Side-chain swaps in a minibinder against a sensory transduction regulator

The target is a sensory transduction regulator from Actinomycetes.

Target sequence: MTDLARLSAILDGLGVAWEPGAREGETVVTLPGEHKLRTVVSLHVGARALELRAFVIRNPDERHEDFYRFLLRRALRLPGLGYAVDAAGDVYVTARVPLGGLDEQTVDELLGGVLAACDEPFDDLLRIGFWTSIRREWAWRVSRGEPTTNLEAFRSELEAEDGAG

Starting binder, the first parent sequence: MSLERMVERLLRYLLFRGNDANLDRFVENSVNDEDEDLAELARLYKEDPEFREAVRRADEERRR

This is the structural model for those sequences.
Amino acid sequence: MTDLARLSAILDGLGVAWEPGAREGETVVTLPGEHKLRTVVSLHVGARALELRAFVIRNPDERHEDFYRFLLRRALRLPGLGYAVDAAGDVYVTARVPLGGLDEQTVDELLGGVLAACDEPFDDLLRIGFWTSIRREWAWRVSRGEPTTNLEAFRSELEAEDGAG
Amino acid sequence: MSLERMVERLLRYLLFRGNDANLDRFVENSVNDEDEDLAELARLYKEDPEFREAVRRADEERRR
Repeated sequence: MTDLARLSAILDGLGVAWEPGAREGETVVTLPGEHKLRTVVSLHVGARALELRAFVIRNPDERHEDFYRFLLRRALRLPGLGYAVDAAGDVYVTARVPLGGLDEQTVDELLGGVLAACDEPFDDLLRIGFWTSIRREWAWRVSRGEPTTNLEAFRSELEAEDGAG
Repeated sequence: MSLERMVERLLRYLLFRGNDANLDRFVENSVNDEDEDLAELARLYKEDPEFREAVRRADEERRR
């Protein structure tokens, strides 16, 4: 059984939906979250390791130093995972895991950790790096009477700023 | 709604949905979204070359 076939069998055993990725040896898993609608995880079977990559959030508009400090401090609590920034400034979670140790338990823990790393900080990352955009979107939706559901995490702060003005 | 305002709206949806780094994929998945405003913007992106180019340019400028 190839390592790719073994990974697929593990994901099937966990009841995790997957699809082939765009590259050879790549499997894509989509995980639902509380703060992000979904987290898309790339699992690439390399020569000796499973290479994991998951998109977290786009390059921030502002407060880059505070934004990256937040990620670095959070990274201290990530077992076997790390945050990375690509050439475009987008943030990913990455990991390399030995192929010889893969089983249902290790893959389940890996996916749970990746989901937590991407999803749990999402609202805080938006608050730090995109606050100007959040305020503009809120003002626009309120002025038009449009739903503000996508901004619910920030409602208390946004309403307090409106009242203070 | 002005062209610039529509561009900003679509890119904010892309940001706040947190789904995908790929703009074209996000748009394709959004043409039948339950949020009618997003669905209309996604269809406009597919149908109007001027809007599409403006969105692509603004997205590229954000990325450095």

All structures and binding effects here are model predictions, not experimental findings.

Trial 1. Does N19P impair binding of this binder to the target? Prediction: Yes, binding is impaired. The swap puts proline, which restricts the backbone, in place of the polar Asn19 in a binder loop. Neither version can be placed on the target with confidence, so no contact explains the loss. The parent sequence stays as it is.

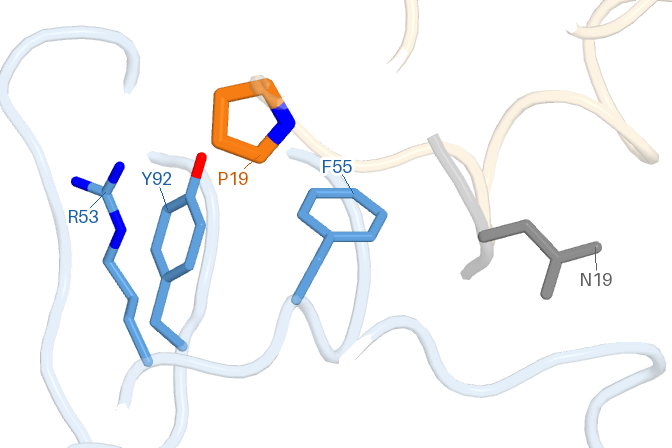
N19P near target Arg53, Phe55 and Tyr92, with the old binder laid onto the new pose, the old side chain gray, the new one orange and target residues blue. Here and below, any dashes link polar atoms that lie close in one sampled model; a bond that most other predictions lack is treated as absent in the text.

Trial 2. What is the best estimate of whether R17K strengthens, weakens or preserves binding? Prediction: Preserves it, by this estimate. Lysine keeps the positive charge of Arg17 in the binder's first helix, which may be why so little changes. The binder's position remains uncertain, and the swap is not carried forward.

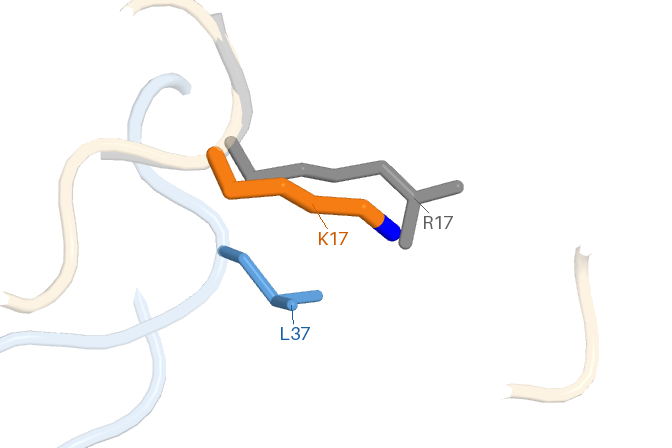
Close-up of R17K with target Leu37.

Trial 3. Is L15F expected to increase the affinity of the binder for the target? Prediction: No; a decrease is expected. Binder position 15, in the first helix, remains hydrophobic but trades a branched side chain for a flat aromatic ring. Without a reliable pose before or after, the cause is unclear. Leu15 stays.

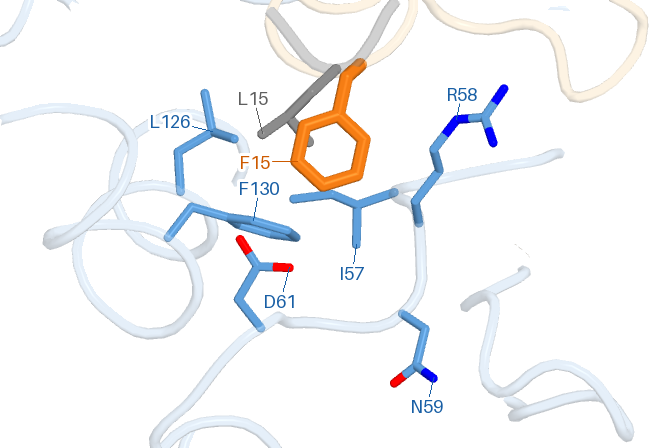
L15F among target Ile57, Arg58, Leu126 and Phe130.

Trial 4. Is the R9I/L15A/N19Q variant expected to keep, gain or lose binding? Prediction: Likely to lose binding. The binder's first helix gives up a charge at position 9 and hydrophobic bulk at 15, while the loop amide at 19 grows longer. There are no dependable contacts to compare, and no one swap can be blamed. All three are dropped.

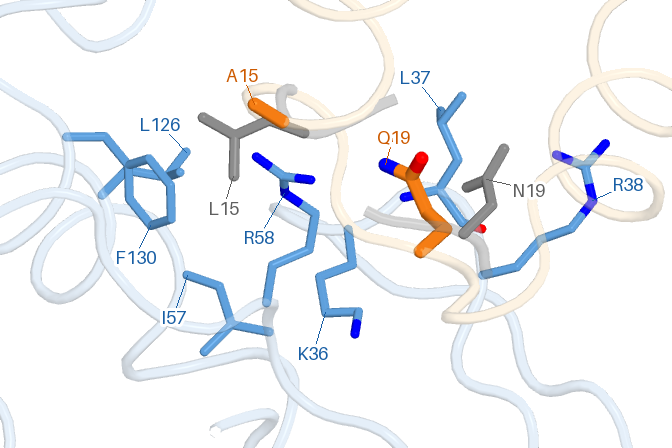
N19Q and L15A with target Lys36, Arg38, Ile57, Leu126 and Phe130.

Trial 5. Is the N29Y variant predicted to bind the target more strongly? Prediction: No, it appears comparable. The parent sequence has no settled placement, whereas this variant rests Tyr29, in its second helix, against target Arg38 and Val40. An aromatic ring can pack well on valine and on the stem of arginine, but here that brings no predicted advantage, and Asn29 remains.

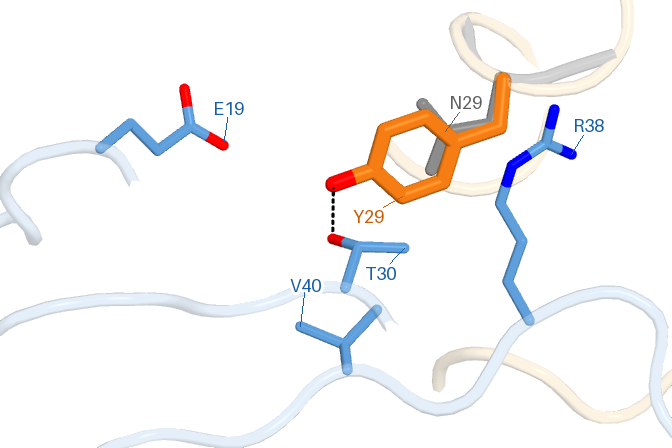
N29Y with target Glu19, Thr30, Arg38 and Val40, the old binder laid onto the new pose.

Trial 6. Does R9W/F16T/R63A impair binding to the target? Prediction: Yes, binding is impaired. The binder loses arginines from its first and fourth helices, gains a large ring at position 9, and exchanges the ring at 16 for a small polar group. Neither sequence docks convincingly, so the loss cannot be traced to a contact. The parent sequence is unchanged.

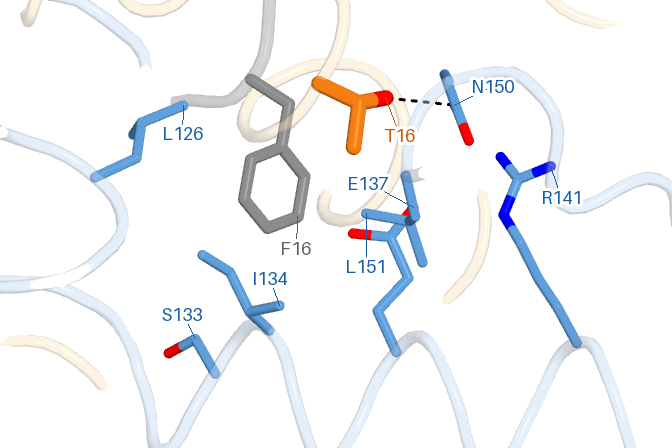
F16T with target Leu126, Ile134, Glu137 and Leu151.

Trial 7. By the best estimate, does A21V strengthen, weaken or preserve binding? Prediction: Preserves it, by this estimate. Valine adds a little hydrophobic bulk to a binder loop, but the pose is as uncertain afterward as before. Ala21 is retained.

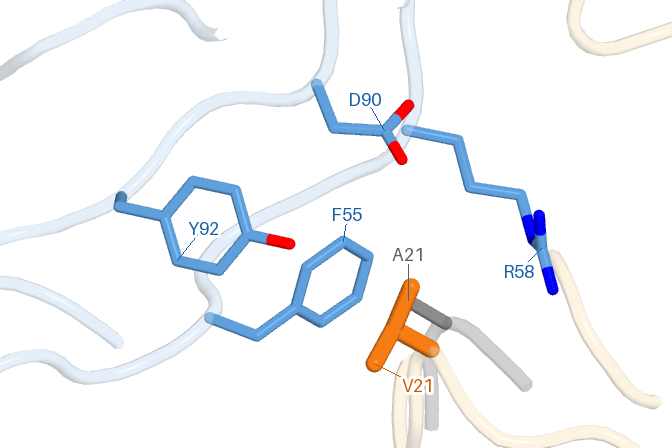
A21V beside target Phe55, Arg58, Asp90 and Tyr92.

Trial 8. Is R9W expected to increase affinity for the target? Prediction: No; no change is expected. Neither arginine nor tryptophan at this site in the binder's first helix yields trustworthy contacts. Since R9W is neutral alone, the loss in trial 6 probably involves F16T, R63A or the combination. The parent sequence keeps Arg9.

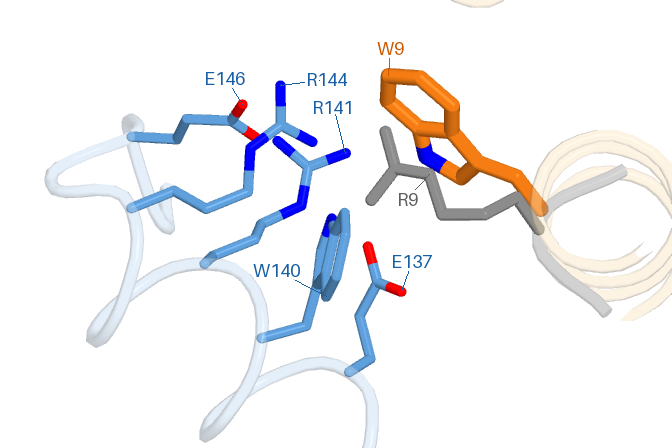
R9W with target Glu137, Trp140, Arg141 and Glu146.

Trial 9. Should the L14Q variant be expected to keep, gain or lose binding? Prediction: Likely to keep it. A polar amide replaces the hydrophobic Leu14 in the binder's first helix. With both complexes poorly defined, this says little about what the position needs, and the swap is set aside.

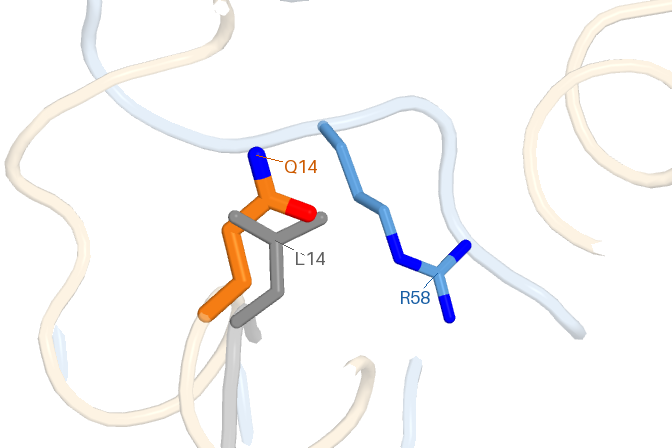
Close-up of L14Q with target Arg58.

Trial 10. Is the L15W variant predicted to bind more strongly? Prediction: No, it appears comparable. Binder Leu15 has no reliably placed partner in the parent sequence, while Trp15 lies against target Arg58, a common pairing of ring and cation. Tryptophan is tolerated where the smaller phenylalanine is not, so size alone seems not to govern this position. Leu15 stays.

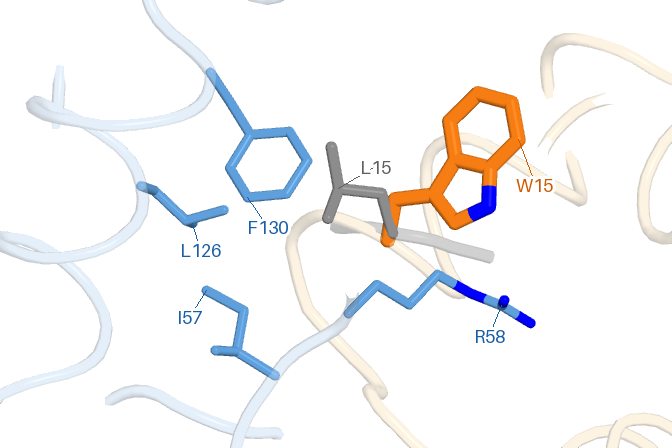
L15W among target Ile57, Arg58, Leu126 and Phe130.

Trial 11. Does R64S impair binding of this binder? Prediction: No; binding is left intact. The binder's C-terminal residue changes from long and positive to small and neutral. No contacts can be assigned with confidence to either form, and the parent sequence stands.

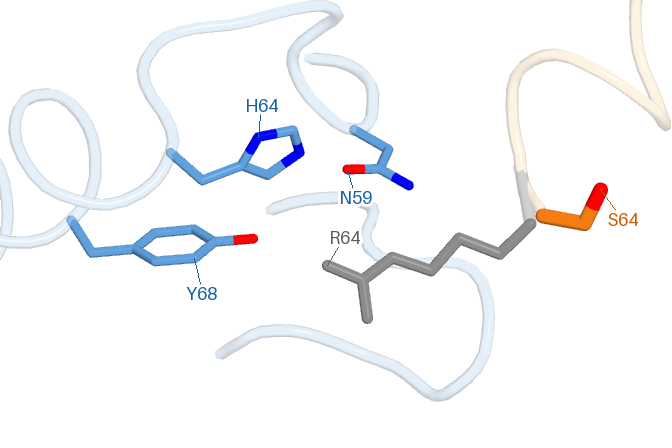
R64S with target Asn59, His64 and Tyr68.

Trial 12. What is the best estimate of whether R5W/L15Y/A21L strengthens, weakens or preserves binding? Prediction: Weakens, by this estimate. Two aromatic rings enter the binder's first helix, and a larger hydrophobic side chain enters the loop. The pose remains unresolved, leaving the loss unexplained and the three effects inseparable. None of the swaps is kept.

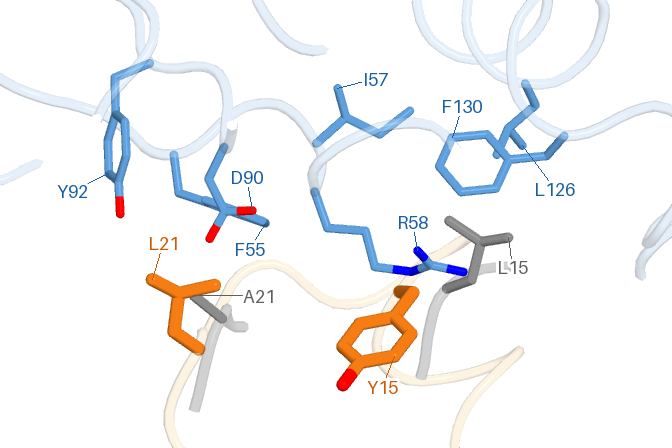
L15Y and A21L with target Phe55, Ile57, Arg58, Leu126 and Phe130.

Trial 13. Is R12Q expected to increase the affinity of the binder for the target? Prediction: Yes, a large increase is expected. The previously ill-defined complex now has a confident pose, with Gln12 in the binder's first helix forming a hydrogen bond to target Ser133. Glutamine is shorter than arginine and uncharged, and its amide suits a serine hydroxyl. A plausible inference is that arginine's length or charge keeps the binder helix from seating against the target helix. The R12Q variant becomes the parent sequence.

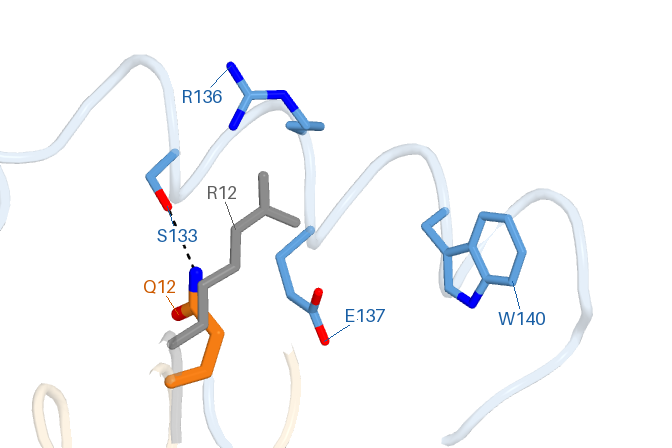
R12Q with target Ser133, Arg136, Glu137 and Trp140.

Trial 14. Is the Q12F variant expected to keep, gain or lose binding? Prediction: Likely to gain binding, by a wide margin. Binder position 12 gives up its hydrogen bond to target Ser133, and the new ring packs against Ser133, Ile134, Glu137 and Leu151. Nearby charges also change partners. Binder Glu8 forms a salt bridge with target Arg136 and no longer sits close to the like charge of target Glu137, while binder Arg9 bridges to target Glu137 and Glu146. Binder Arg5 loses its own bridge to Glu146 but escapes the positive charge of target Arg141. Broader nonpolar packing and better charge pairing probably outweigh the lost bonds. Phe12 enters the parent sequence.

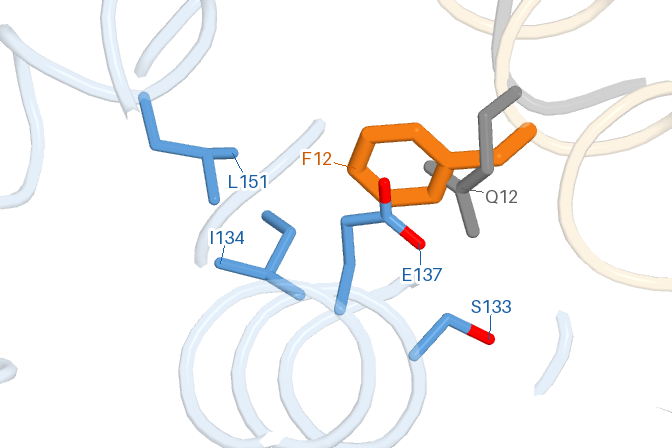
Q12F with target Ser133, Ile134, Glu137 and Leu151.

Trial 15. Is the A21G variant predicted to bind the target more strongly? Prediction: No, it appears to bind far more weakly. In the binder loop, Ala21 rests on target Phe55, which glycine only grazes. The neighboring contacts shift too: binder Asn19 leaves target Val40, binder Gly18 and Asn19 gain backbone hydrogen bonds to target Lys36, and binder Arg17 meets target Leu37. In this parent sequence, removing the methyl group may loosen the loop and cost packing that the new contacts do not repay. The swap is not adopted here.

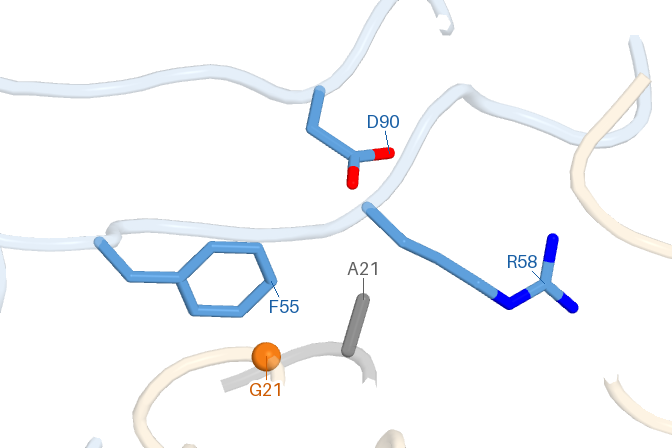
A21G beside target Phe55, Arg58 and Asp90.

Trial 16. Does F16M/A21H/R62T impair binding to the target? Prediction: Yes, binding is impaired. Binder Phe16 sits among target Leu126, Ile134, Leu151 and Phe154, whereas Met16 reaches only Leu126 and Phe154. Binder His21 keeps the contact with target Phe55, and binder Thr62 still touches target Arg58, now without a like charge. Elsewhere, binder Leu15 and Asn19 lose target Ile57 and Val40 respectively, while binder Gly18 gains a backbone hydrogen bond to target Lys36. Thinner hydrophobic packing is a likely cause, though no swap is isolated. The parent sequence is unchanged.

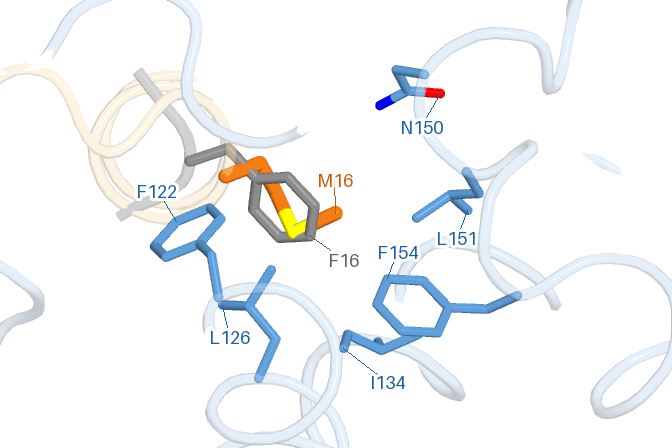
F16M among target Leu126, Ile134, Leu151 and Phe154.

Trial 17. By the best estimate, does R62E strengthen, weaken or preserve binding? Prediction: Weakens it greatly, by this estimate. Arg62, in the binder's fourth helix, lies against target Arg58 despite their shared positive charge. Glu62 keeps that packing and adds a salt bridge to Arg58, but also brings a negative charge close to target Asp61. That repulsion may outweigh the bridge, although the contacts do not fully explain so large a loss. Arg62 stays.

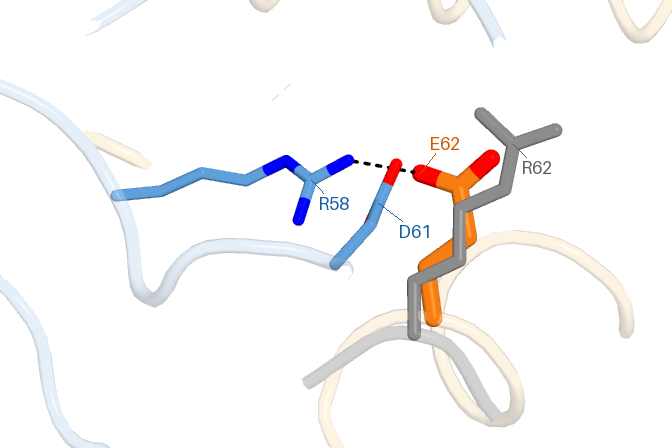
R62E with target Arg58 and Asp61.

Trial 18. Is F12L/N19P/A21G expected to increase affinity for the target? Prediction: Yes, an increase is expected. Binder Leu12 touches only target Glu137, giving up the ring's contacts with Ser133, Ile134 and Leu151. Binder Pro19 packs against target Arg38 as well as Val40, the partner of Asn19, while Gly21 scarcely reaches target Phe55, where Ala21 rested. Binder Arg5 and Arg9 gain packing on target Glu137, and binder Tyr13 on target Asn150. N19P alone fares worse in the starting binder, and A21G alone far worse in this parent sequence, so context appears to matter. Perhaps rigid proline and flexible glycine together permit a favorable loop shape, or leucine lets the helix settle differently, but no single swap can take the credit. All three are kept.

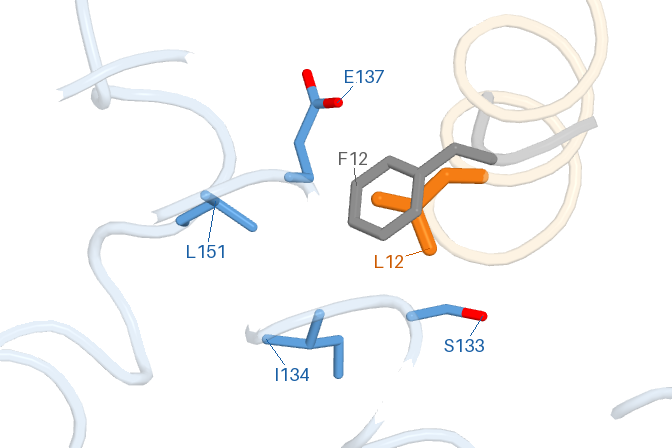
F12L with target Ser133, Ile134, Glu137 and Leu151.

The best design overall is the variant from trial 18, which differs from the starting binder by R12L/N19P/A21G. It is predicted to bind far better than the start, with a confidently modelled interface.

Final sequence: MSLERMVERLLLYLLFRGPDGNLDRFVENSVNDEDEDLAELARLYKEDPEFREAVRRADEERRR

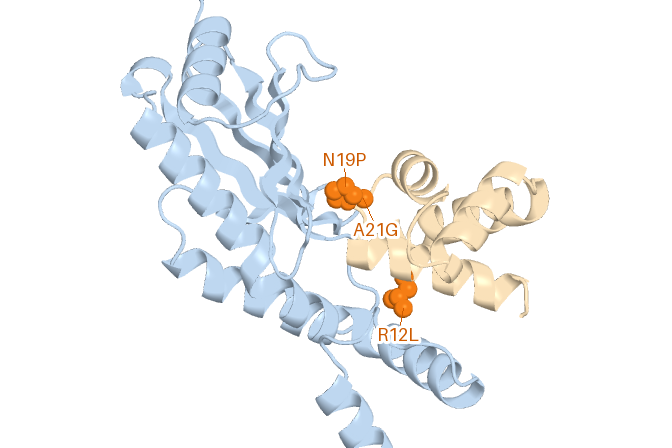
The whole final complex, with the target pale blue, the binder pale orange and the side chains that differ from the start as orange spheres.

The predictions favor an interface carried mainly by the binder's first helix. At binder position 12 they prefer an uncharged side chain: glutamine ranks far above arginine, phenylalanine far above glutamine, and leucine serves in the best design alongside the two loop swaps. They also favor keeping the hydrophobic binder residues Leu15, against target Ile57, Leu126 and Phe130, and Phe16, against target Leu126, Ile134, Leu151 and Phe154.

Around this core, the modelled interface pairs charges, though most pairs are not tested individually. Binder Arg5 and Arg9 meet target Glu137, with Arg9 also reaching Glu146. Binder Glu8, Asp37 and Arg63 bridge to target Arg136, Arg141 and Asp90 respectively, and binder Tyr13 forms a hydrogen bond to target Arg141. In the binder loop, the predictions favor either Ala21 on target Phe55 or, better, Pro19 on target Arg38 and Val40 together with Gly21 and Leu12. They disfavor arginine at binder position 12, glycine at 21 without its companion swaps, and glutamate at 62, where an inviting salt bridge to target Arg58 also brings the side chain close to the like charge of target Asp61.